# Mutating a nanobody against a Providencia fimbrial-type adhesion protein

The target's only tryptophan sits in a loop, right beside an aspartate. It is part of a site made of loops and strands that mixes acidic side chains with tyrosines and an isoleucine. The target is a fimbrial-type adhesion domain-containing protein from Providencia, and the binder is a 118-residue nanobody (VHH).

Target sequence: MEKKQLRAQLCVRAGMMITLLAAPLSALAVQATFSGTLIGNSPCVVNDNDPIEVDFGDVLIRDVQGQEGSQYSRDVPYTIDCENANTSDAMNLRIGGTPTSWDGYLLRTSKANLGLQFYVDGRIYELNDDYSFSYGYEPTITVAPEGSDSLSDNDDGFFYATASLTVEYQ

Starting nanobody: EVQLVESGGGLVQPGRSLTLSCAASGFDVEYYREGWYRQAPGKQRELVAAIKIRSTKYADSVKGRFTISRDNAKNSIYLQMNSLRPEDTALYYCAAIVFVGGKLSTYWGQGTQVTVSS

Here is the predicted structure of the unmutated complex.
Amino acid sequence: MEKKQLRAQLCVRAGMMITLLAAPLSALAVQATFSGTLIGNSPCVVNDNDPIEVDFGDVLIRDVQGQEGSQYSRDVPYTIDCENANTSDAMNLRIGGTPTSWDGYLLRTSKANLGLQFYVDGRIYELNDDYSFSYGYEPTITVAPEGSDSLSDNDDGFFYATASLTVEYQ
Amino acid sequence: EVQLVESGGGLVQPGRSLTLSCAASGFDVEYYREGWYRQAPGKQRELVAAIKIRSTKYADSVKGRFTISRDNAKNSIYLQMNSLRPEDTALYYCAAIVFVGGKLSTYWGQGTQVTVSS
Repeated sequence: MEKKQLRAQLCVRAGMMITLLAAPLSALAVQATFSGTLIGNSPCVVNDNDPIEVDFGDVLIRDVQGQEGSQYSRDVPYTIDCENANTSDAMNLRIGGTPTSWDGYLLRTSKANLGLQFYVDGRIYELNDDYSFSYGYEPTITVAPEGSDSLSDNDDGFFYATASLTVEYQ
Repeated sequence: EVQLVESGGGLVQPGRSLTLSCAASGFDVEYYREGWYRQAPGKQRELVAAIKIRSTKYADSVKGRFTISRDNAKNSIYLQMNSLRPEDTALYYCAAIVFVGGKLSTYWGQGTQVTVSS
């Protein structure tokens, strides 16, 4: 099983012509040529290569200070297209990024005391883990903000975070 | 329906131990985040300990004395409290963050009282 992500289908063309090098025979021989192109697995395309945007709006510090703000949770919409995959092919989904220094489950945001907790198919997800699923039965993704015990009013203001969403064959 | 039922609180002398239990129903504790919180009279509720699949977290005031654990077969969460101090006196709550009906929500138990005094 090969793990692969590619923006375009890789095509390798190989043609072979077999030439018979022989003196003339007393019987006629027919030359046959056999050719084809071997291709590898197509990569998966996530969200048509478009960025996925999630906006939490206003998040009250007191609702996330030292705790998860589950009431602020948002669905993460995405699509996948694995051109040569069959329904039920074994796949891995991974949400990749830099974790917070205080909790390895959480994606770091621009606020050191604020992180993001992901859930995949409703189960708590540790950042950078592989999650197995079947092609055609793509898992849901939900995300909620969570602050450290040190989050305070001094941390107010705009926050952002970035992560990768990767889908691969197993 | 999601339910959390705490037990094991009581009156103990300083330096002794207690074990709190939280029996969960309506979800599998294996797949979610659970925690113990406490609230002393006149104070805000505070996190004591939390558990995820492969990690635990403790308030600084209880590190080295308290241990959170989970028993997936009994669908239960525990808090082992050793070397108890008078300042550990509080109402202790079990809580879980659970995805049910397409929604992520925090569920709380009723609380169990722990009193540490001579």

Numbering is sequential along each chain rather than by an antibody scheme, and CDR1, CDR2 and CDR3 are the nanobody's binding loops. Each trial mutates the baseline, meaning the best design so far. All structures and binding changes here are computed predictions, not lab measurements.

## Trial 1: leucine 104 to serine

Applied to the baseline, leucine 104 to serine in CDR3 is predicted to strongly disfavor binding. Leu104 rests against target Ser70, Ser73 and Tyr119. The serine variant cannot be placed reliably on the target, so its contacts are unknown, but a small polar side chain probably cannot replace leucine's hydrophobic packing against the tyrosine. Leu104 stays.

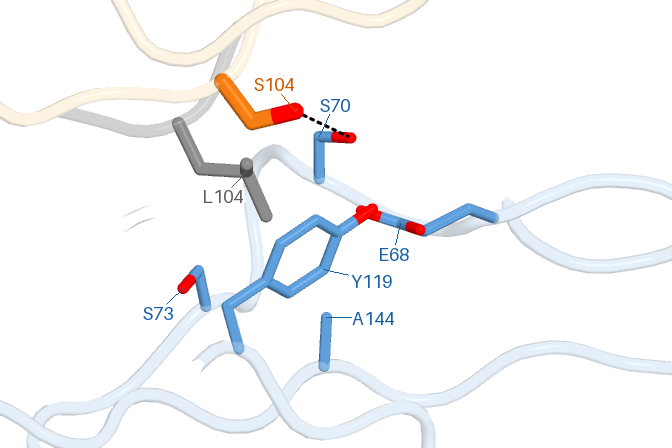
Leucine 104 to serine, with the old side chain gray, the new one orange, and target residues including Ser70, Ser73 and Tyr119 blue. Here and below, any dashes link polar atoms that lie close in one sampled model; the text counts only contacts that most of the models share.

## Trial 2: serine 55 to asparagine

Following serine 55 to asparagine in CDR2, predicted binding is essentially unaltered. Both side chains lie against target Tyr105. Binder Ile53 and Arg54 lose their backbone hydrogen bonds to that tyrosine, and Arg54 loses its salt bridge to target Asp129. Perhaps in compensation, Ile53 now packs against Tyr105 and binder Tyr32 engages target Gly122. The baseline keeps Ser55.

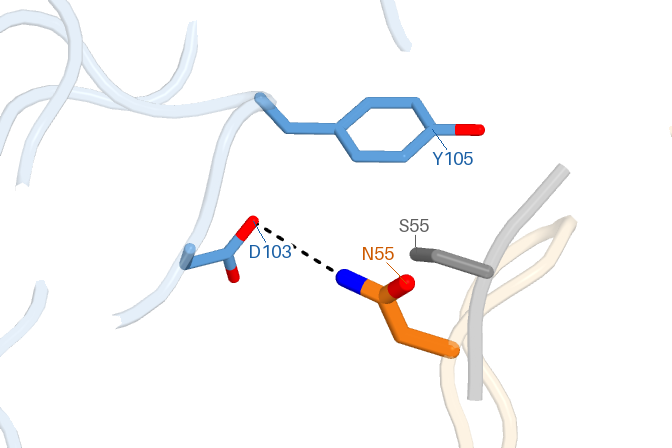
Serine 55 to asparagine beside target Asp103 and Tyr105.

## Trial 3: lysine 52 to glycine, arginine 54 to tyrosine

For lysine 52 to glycine with arginine 54 to tyrosine, both in CDR2, the predicted effect on binding is very unfavorable. In the baseline, Lys52 pairs with target Asp103, hydrogen-bonds to Gln117 and leans on Tyr105 and Ile124, while Arg54 pairs with target Glu126 and Asp129.

The variant has no trustworthy bound arrangement. Removing two positive charges that face acidic residues is a likely cause, though the mutations cannot be judged separately. Neither is kept.

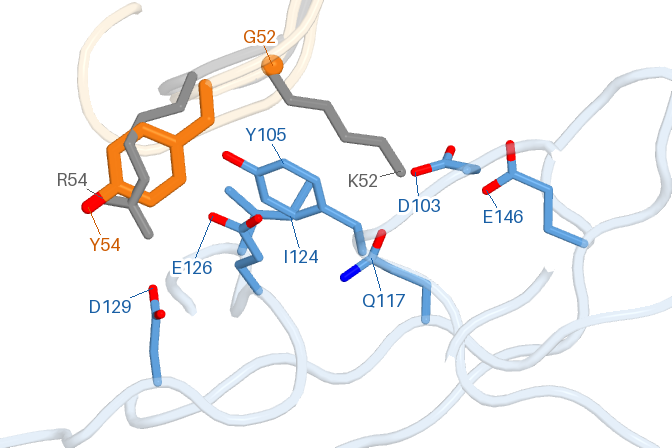
Lysine 52 to glycine and arginine 54 to tyrosine, overlaid on the earlier design's pose near target Asp103, Tyr105, Glu126 and Asp129.

## Trial 4: tyrosine 31 to phenylalanine, threonine 106 to serine

Let's talk about tyrosine 31 to phenylalanine in CDR1, together with threonine 106 to serine in CDR3. The pair makes little difference to predicted binding. Phe31 retains the packing against target Arg123 and the backbone hydrogen bond to Ile124, and Ser106 still hydrogen-bonds to target Ser70. The deleted hydroxyl and methyl groups seem dispensable, and the baseline stands.

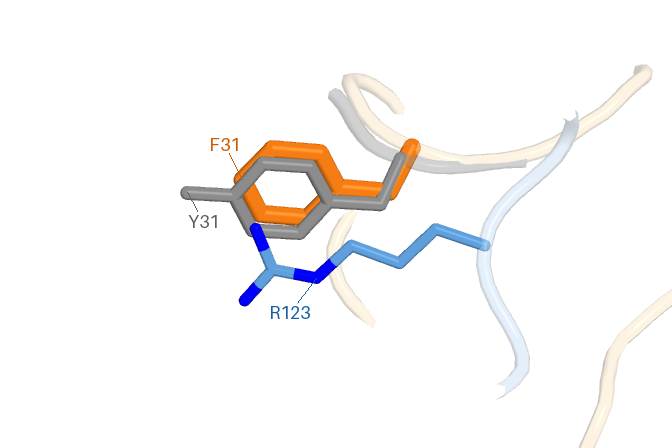
Tyrosine 31 to phenylalanine beside target Arg123.

## Trial 5: tyrosine 32 to leucine

Applied to the baseline, tyrosine 32 to leucine in CDR1 is predicted to be binding-neutral. Tyr32 only grazes target Gly122 and Ile124, and leucine brushes these plus Tyr119 and Arg123. As in trial 2, CDR2 loses its backbone hydrogen bonds to target Tyr105 and its salt bridge to Asp129, which suggests those links are not essential. Tyr32 remains.

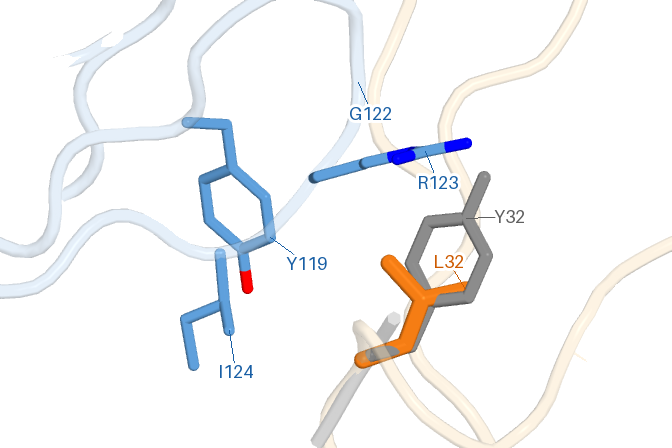
Tyrosine 32 to leucine near target Tyr119, Gly122, Arg123 and Ile124.

## Trial 6: lysine 57 to arginine

Following lysine 57 to arginine in CDR2, predicted binding is enhanced. Lys57 forms a salt bridge with target Asp149, whereas Arg57 lies against target Trp102 and pairs with Asp103 and Glu146. Arginine's flat, charged tip generally suits such aromatic and acidic surroundings.

Elsewhere, binder Tyr37 meets target Gln67, binder Lys52 adds a salt bridge to Glu146, and binder Thr106 gains a backbone hydrogen bond to target Ser70. The benefit may therefore come from a wider adjustment of the interface. Arg57 joins the baseline.

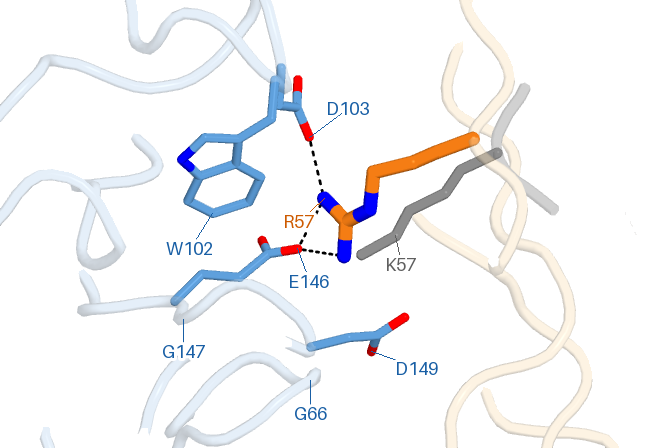
Lysine 57 to arginine among target Trp102, Asp103, Glu146 and Asp149.

## Trial 7: isoleucine 97 to threonine

For isoleucine 97 to threonine in CDR3, the computed effect on binding is highly favorable. Both residues sit against target Glu68, and the one new contact is a hydrogen bond from the binder's framework Tyr37 to the backbone of target Gly66. Plausibly, a charged glutamate is better accommodated beside a polar side chain than a purely hydrophobic one. Thr97 is carried forward.

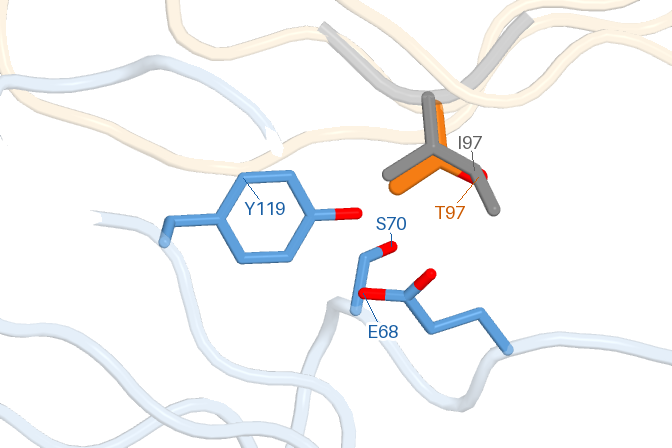
Isoleucine 97 to threonine near target Glu68, Ser70 and Tyr119.

## Trial 8: threonine 97 to histidine

Now consider threonine 97 to histidine. It leaves predicted binding about the same. His97 still contacts target Glu68 and adds a hydrogen bond to Ser70, while binder Thr106 loses its backbone bond to that serine and binder Arg57 gains packing against target Asp103. Two differently shaped polar residues performing alike suggests that polarity matters more than size here. Thr97 stays.

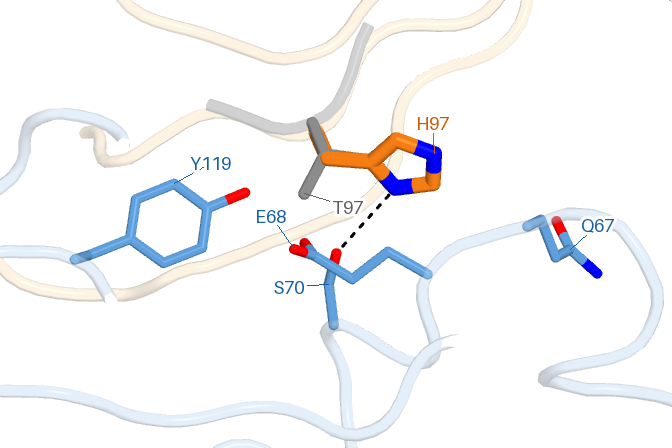
Threonine 97 to histidine near target Gln67, Glu68, Ser70 and Tyr119.

## Trial 9: threonine 106 to arginine

Applied to the baseline, threonine 106 to arginine in CDR3 is predicted to disfavor binding. Thr106 hydrogen-bonds to target Ser70 through both backbone and side chain. Arginine trades these for hydrogen bonds to target Gln67 and the Glu68 backbone, plus a salt bridge to Glu68, which binder Arg33 and Thr97 also engage. The new polar contacts apparently do not repay the loss at Ser70, so Thr106 is retained.

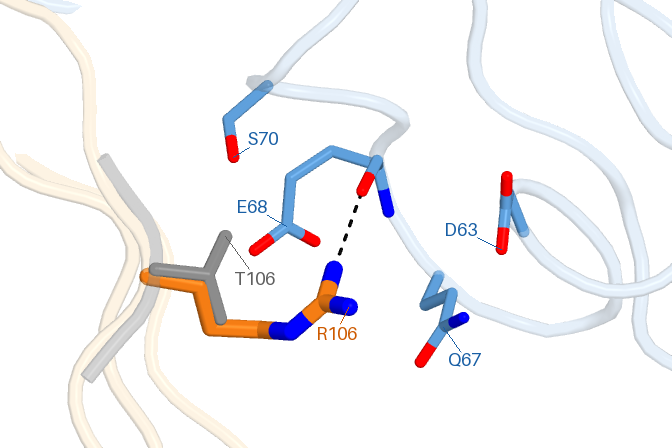
Threonine 106 to arginine near target Gln67, Glu68 and Ser70.

## Trial 10: phenylalanine 99 to tyrosine

Following phenylalanine 99 to tyrosine in CDR3, modelled binding is effectively unchanged. Either ring rests on target Gly122 and Thr142, and the added hydroxyl finds no evident partner. The mutation is not adopted.

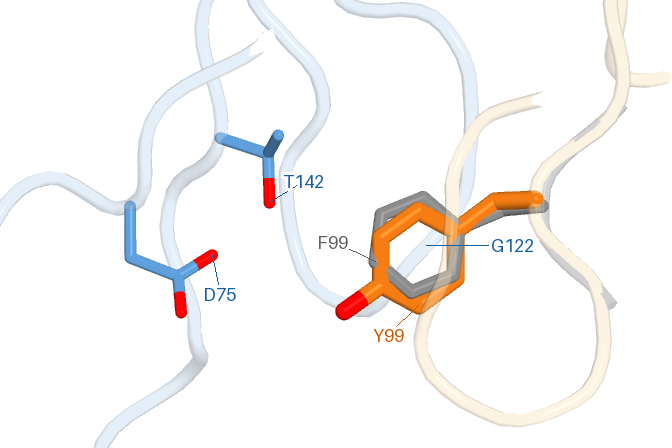
Phenylalanine 99 to tyrosine near target Asp75, Gly122 and Thr142.

## Trial 11: arginine 33 to lysine, serine 105 to glycine

For arginine 33 to lysine in CDR1 with serine 105 to glycine in CDR3, the expected effect on binding is unfavorable. Arg33 both packs and forms a salt bridge with target Glu146. Lysine keeps the bridge and adds one to target Glu68, but loses the packing. Position 105 skims target Ser70 either way, and binder Phe99 gains contact with target Tyr119.

The lost packing or glycine's extra flexibility could be responsible, and this trial cannot separate them. Both mutations are dropped.

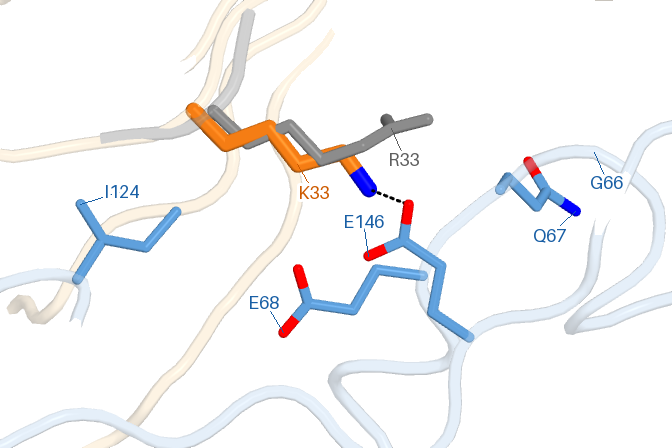
Arginine 33 to lysine near target Gly66, Glu68 and Glu146.

## Trial 12: arginine 57 to threonine

Let's look at arginine 57 to threonine in CDR2. It doesn't appreciably change predicted binding. Threonine gives up the salt bridges to target Asp103 and Glu146 and hardly reaches Trp102. Arginine's own contacts thus look dispensable in this baseline, and they do not fully explain its earlier advantage over lysine. Arg57 stays.

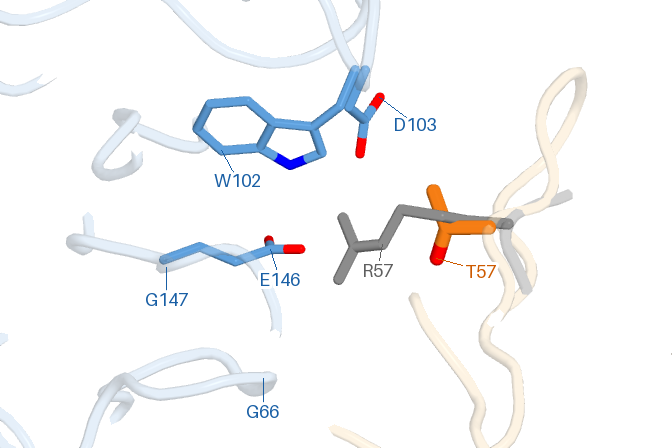
Arginine 57 to threonine near target Trp102, Asp103 and Glu146.

## Trial 13: isoleucine 53 to proline, phenylalanine 99 to isoleucine

Applied together to the baseline, isoleucine 53 to proline in CDR2 and phenylalanine 99 to isoleucine in CDR3 are predicted to favor binding. Pro53 keeps the contact with target Ile124 and adds Tyr105, against which binder Arg54 now also packs. Ile99 keeps target Gly122 and Thr142 and adds Tyr119.

Proline may steady its loop, and the branched isoleucine may fit the strand surface better than a ring, but neither can be credited alone. Both enter the baseline.

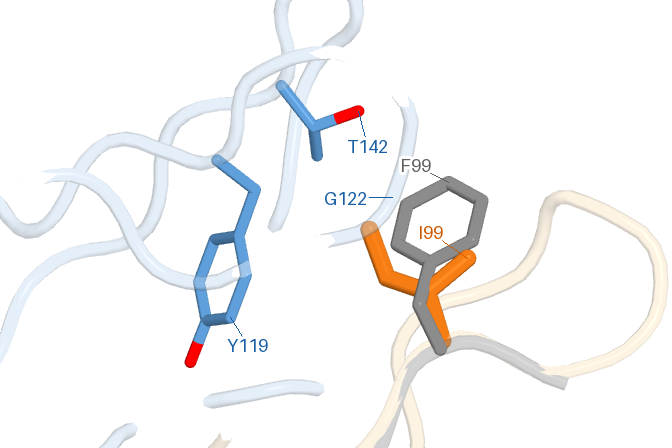
Phenylalanine 99 to isoleucine near target Tyr119, Gly122 and Thr142.

## Trial 14: serine 105 to leucine

Following serine 105 to leucine in CDR3, predicted binding is much as before. Both residues make only glancing contact with target Ser70, so the extra bulk seems to go unused, although binder Arg33 gains packing against target Glu68. Ser105 remains.

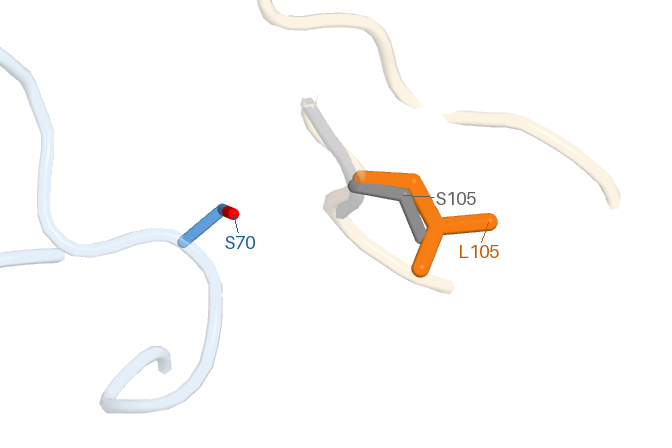
Serine 105 to leucine beside target Ser70.

## Trial 15: lysine 52 to tryptophan, arginine 54 to valine

For lysine 52 to tryptophan with arginine 54 to valine in CDR2, the predicted effect on binding is unfavorable. Both new residues still touch target Tyr105, and Trp52 keeps a hydrogen bond to target Gln117. However, these positions lose their salt bridges to target Asp103, Glu146, Glu126 and Asp129.

Binder Ser55 swaps packing on Tyr105 for a hydrogen bond to Asp103, and binder Arg33 loses a hydrogen bond to target Gly66. As in trial 3, the lost positive charge is a reasonable suspect. Neither mutation is kept.

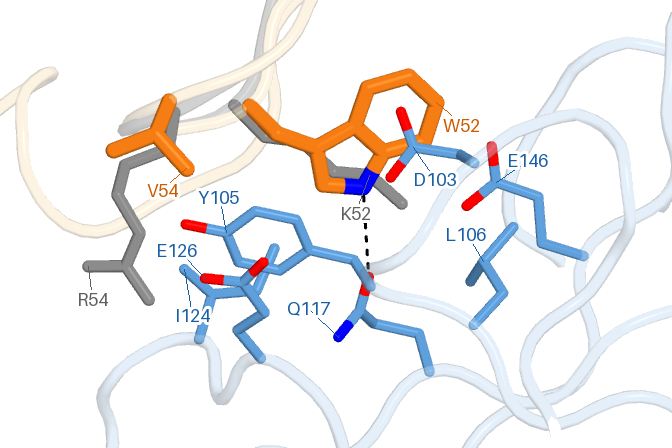
Lysine 52 to tryptophan and arginine 54 to valine near target Asp103, Tyr105, Gln117, Glu126 and Glu146.

## The resulting design

The best design carries isoleucine 53 to proline, lysine 57 to arginine, isoleucine 97 to threonine and phenylalanine 99 to isoleucine. It is predicted to bind far better than the starting nanobody, with a confidently modelled interface.

Final sequence: EVQLVESGGGLVQPGRSLTLSCAASGFDVEYYREGWYRQAPGKQRELVAAIKPRSTRYADSVKGRFTISRDNAKNSIYLQMNSLRPEDTALYYCAATVIVGGKLSTYWGQGTQVTVSS

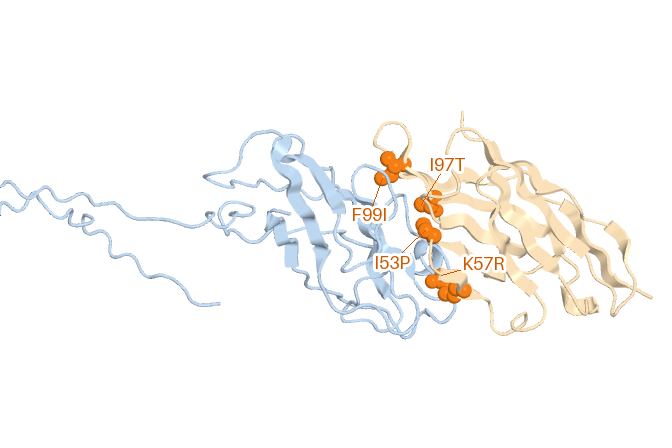
The whole final complex, with the target pale blue, the binder pale orange and the side chains that differ from the start as orange spheres.

## What this target wants from a binder

The predictions favor positive charge facing the target's acids, with binder Lys52 and Arg54 reaching Asp103, Glu126, Asp129 and Glu146, and binder Arg33 also meeting Glu146. These positions are only tested in double mutations, so their individual weights are uncertain.

They also favor hydrophobic packing around target Tyr105, Tyr119 and Ile124, supplied by binder Leu104 and the combination of Pro53 and Ile99. Near target Glu68 and Ser70 the preference turns polar: threonine or histidine at binder position 97, and a small hydroxyl-bearing residue at 106. Binder positions 31, 32 and 55 tolerate the replacements tried, and 105 accepts leucine. At 57, arginine beats lysine, and threonine later does about as well.

On this evidence, avoid shrinking Leu104 to serine, removing both charges at 52 and 54, leaving isoleucine at 97, putting arginine at 106, or combining Lys33 with Gly105. An added salt bridge does not by itself guarantee better predicted binding.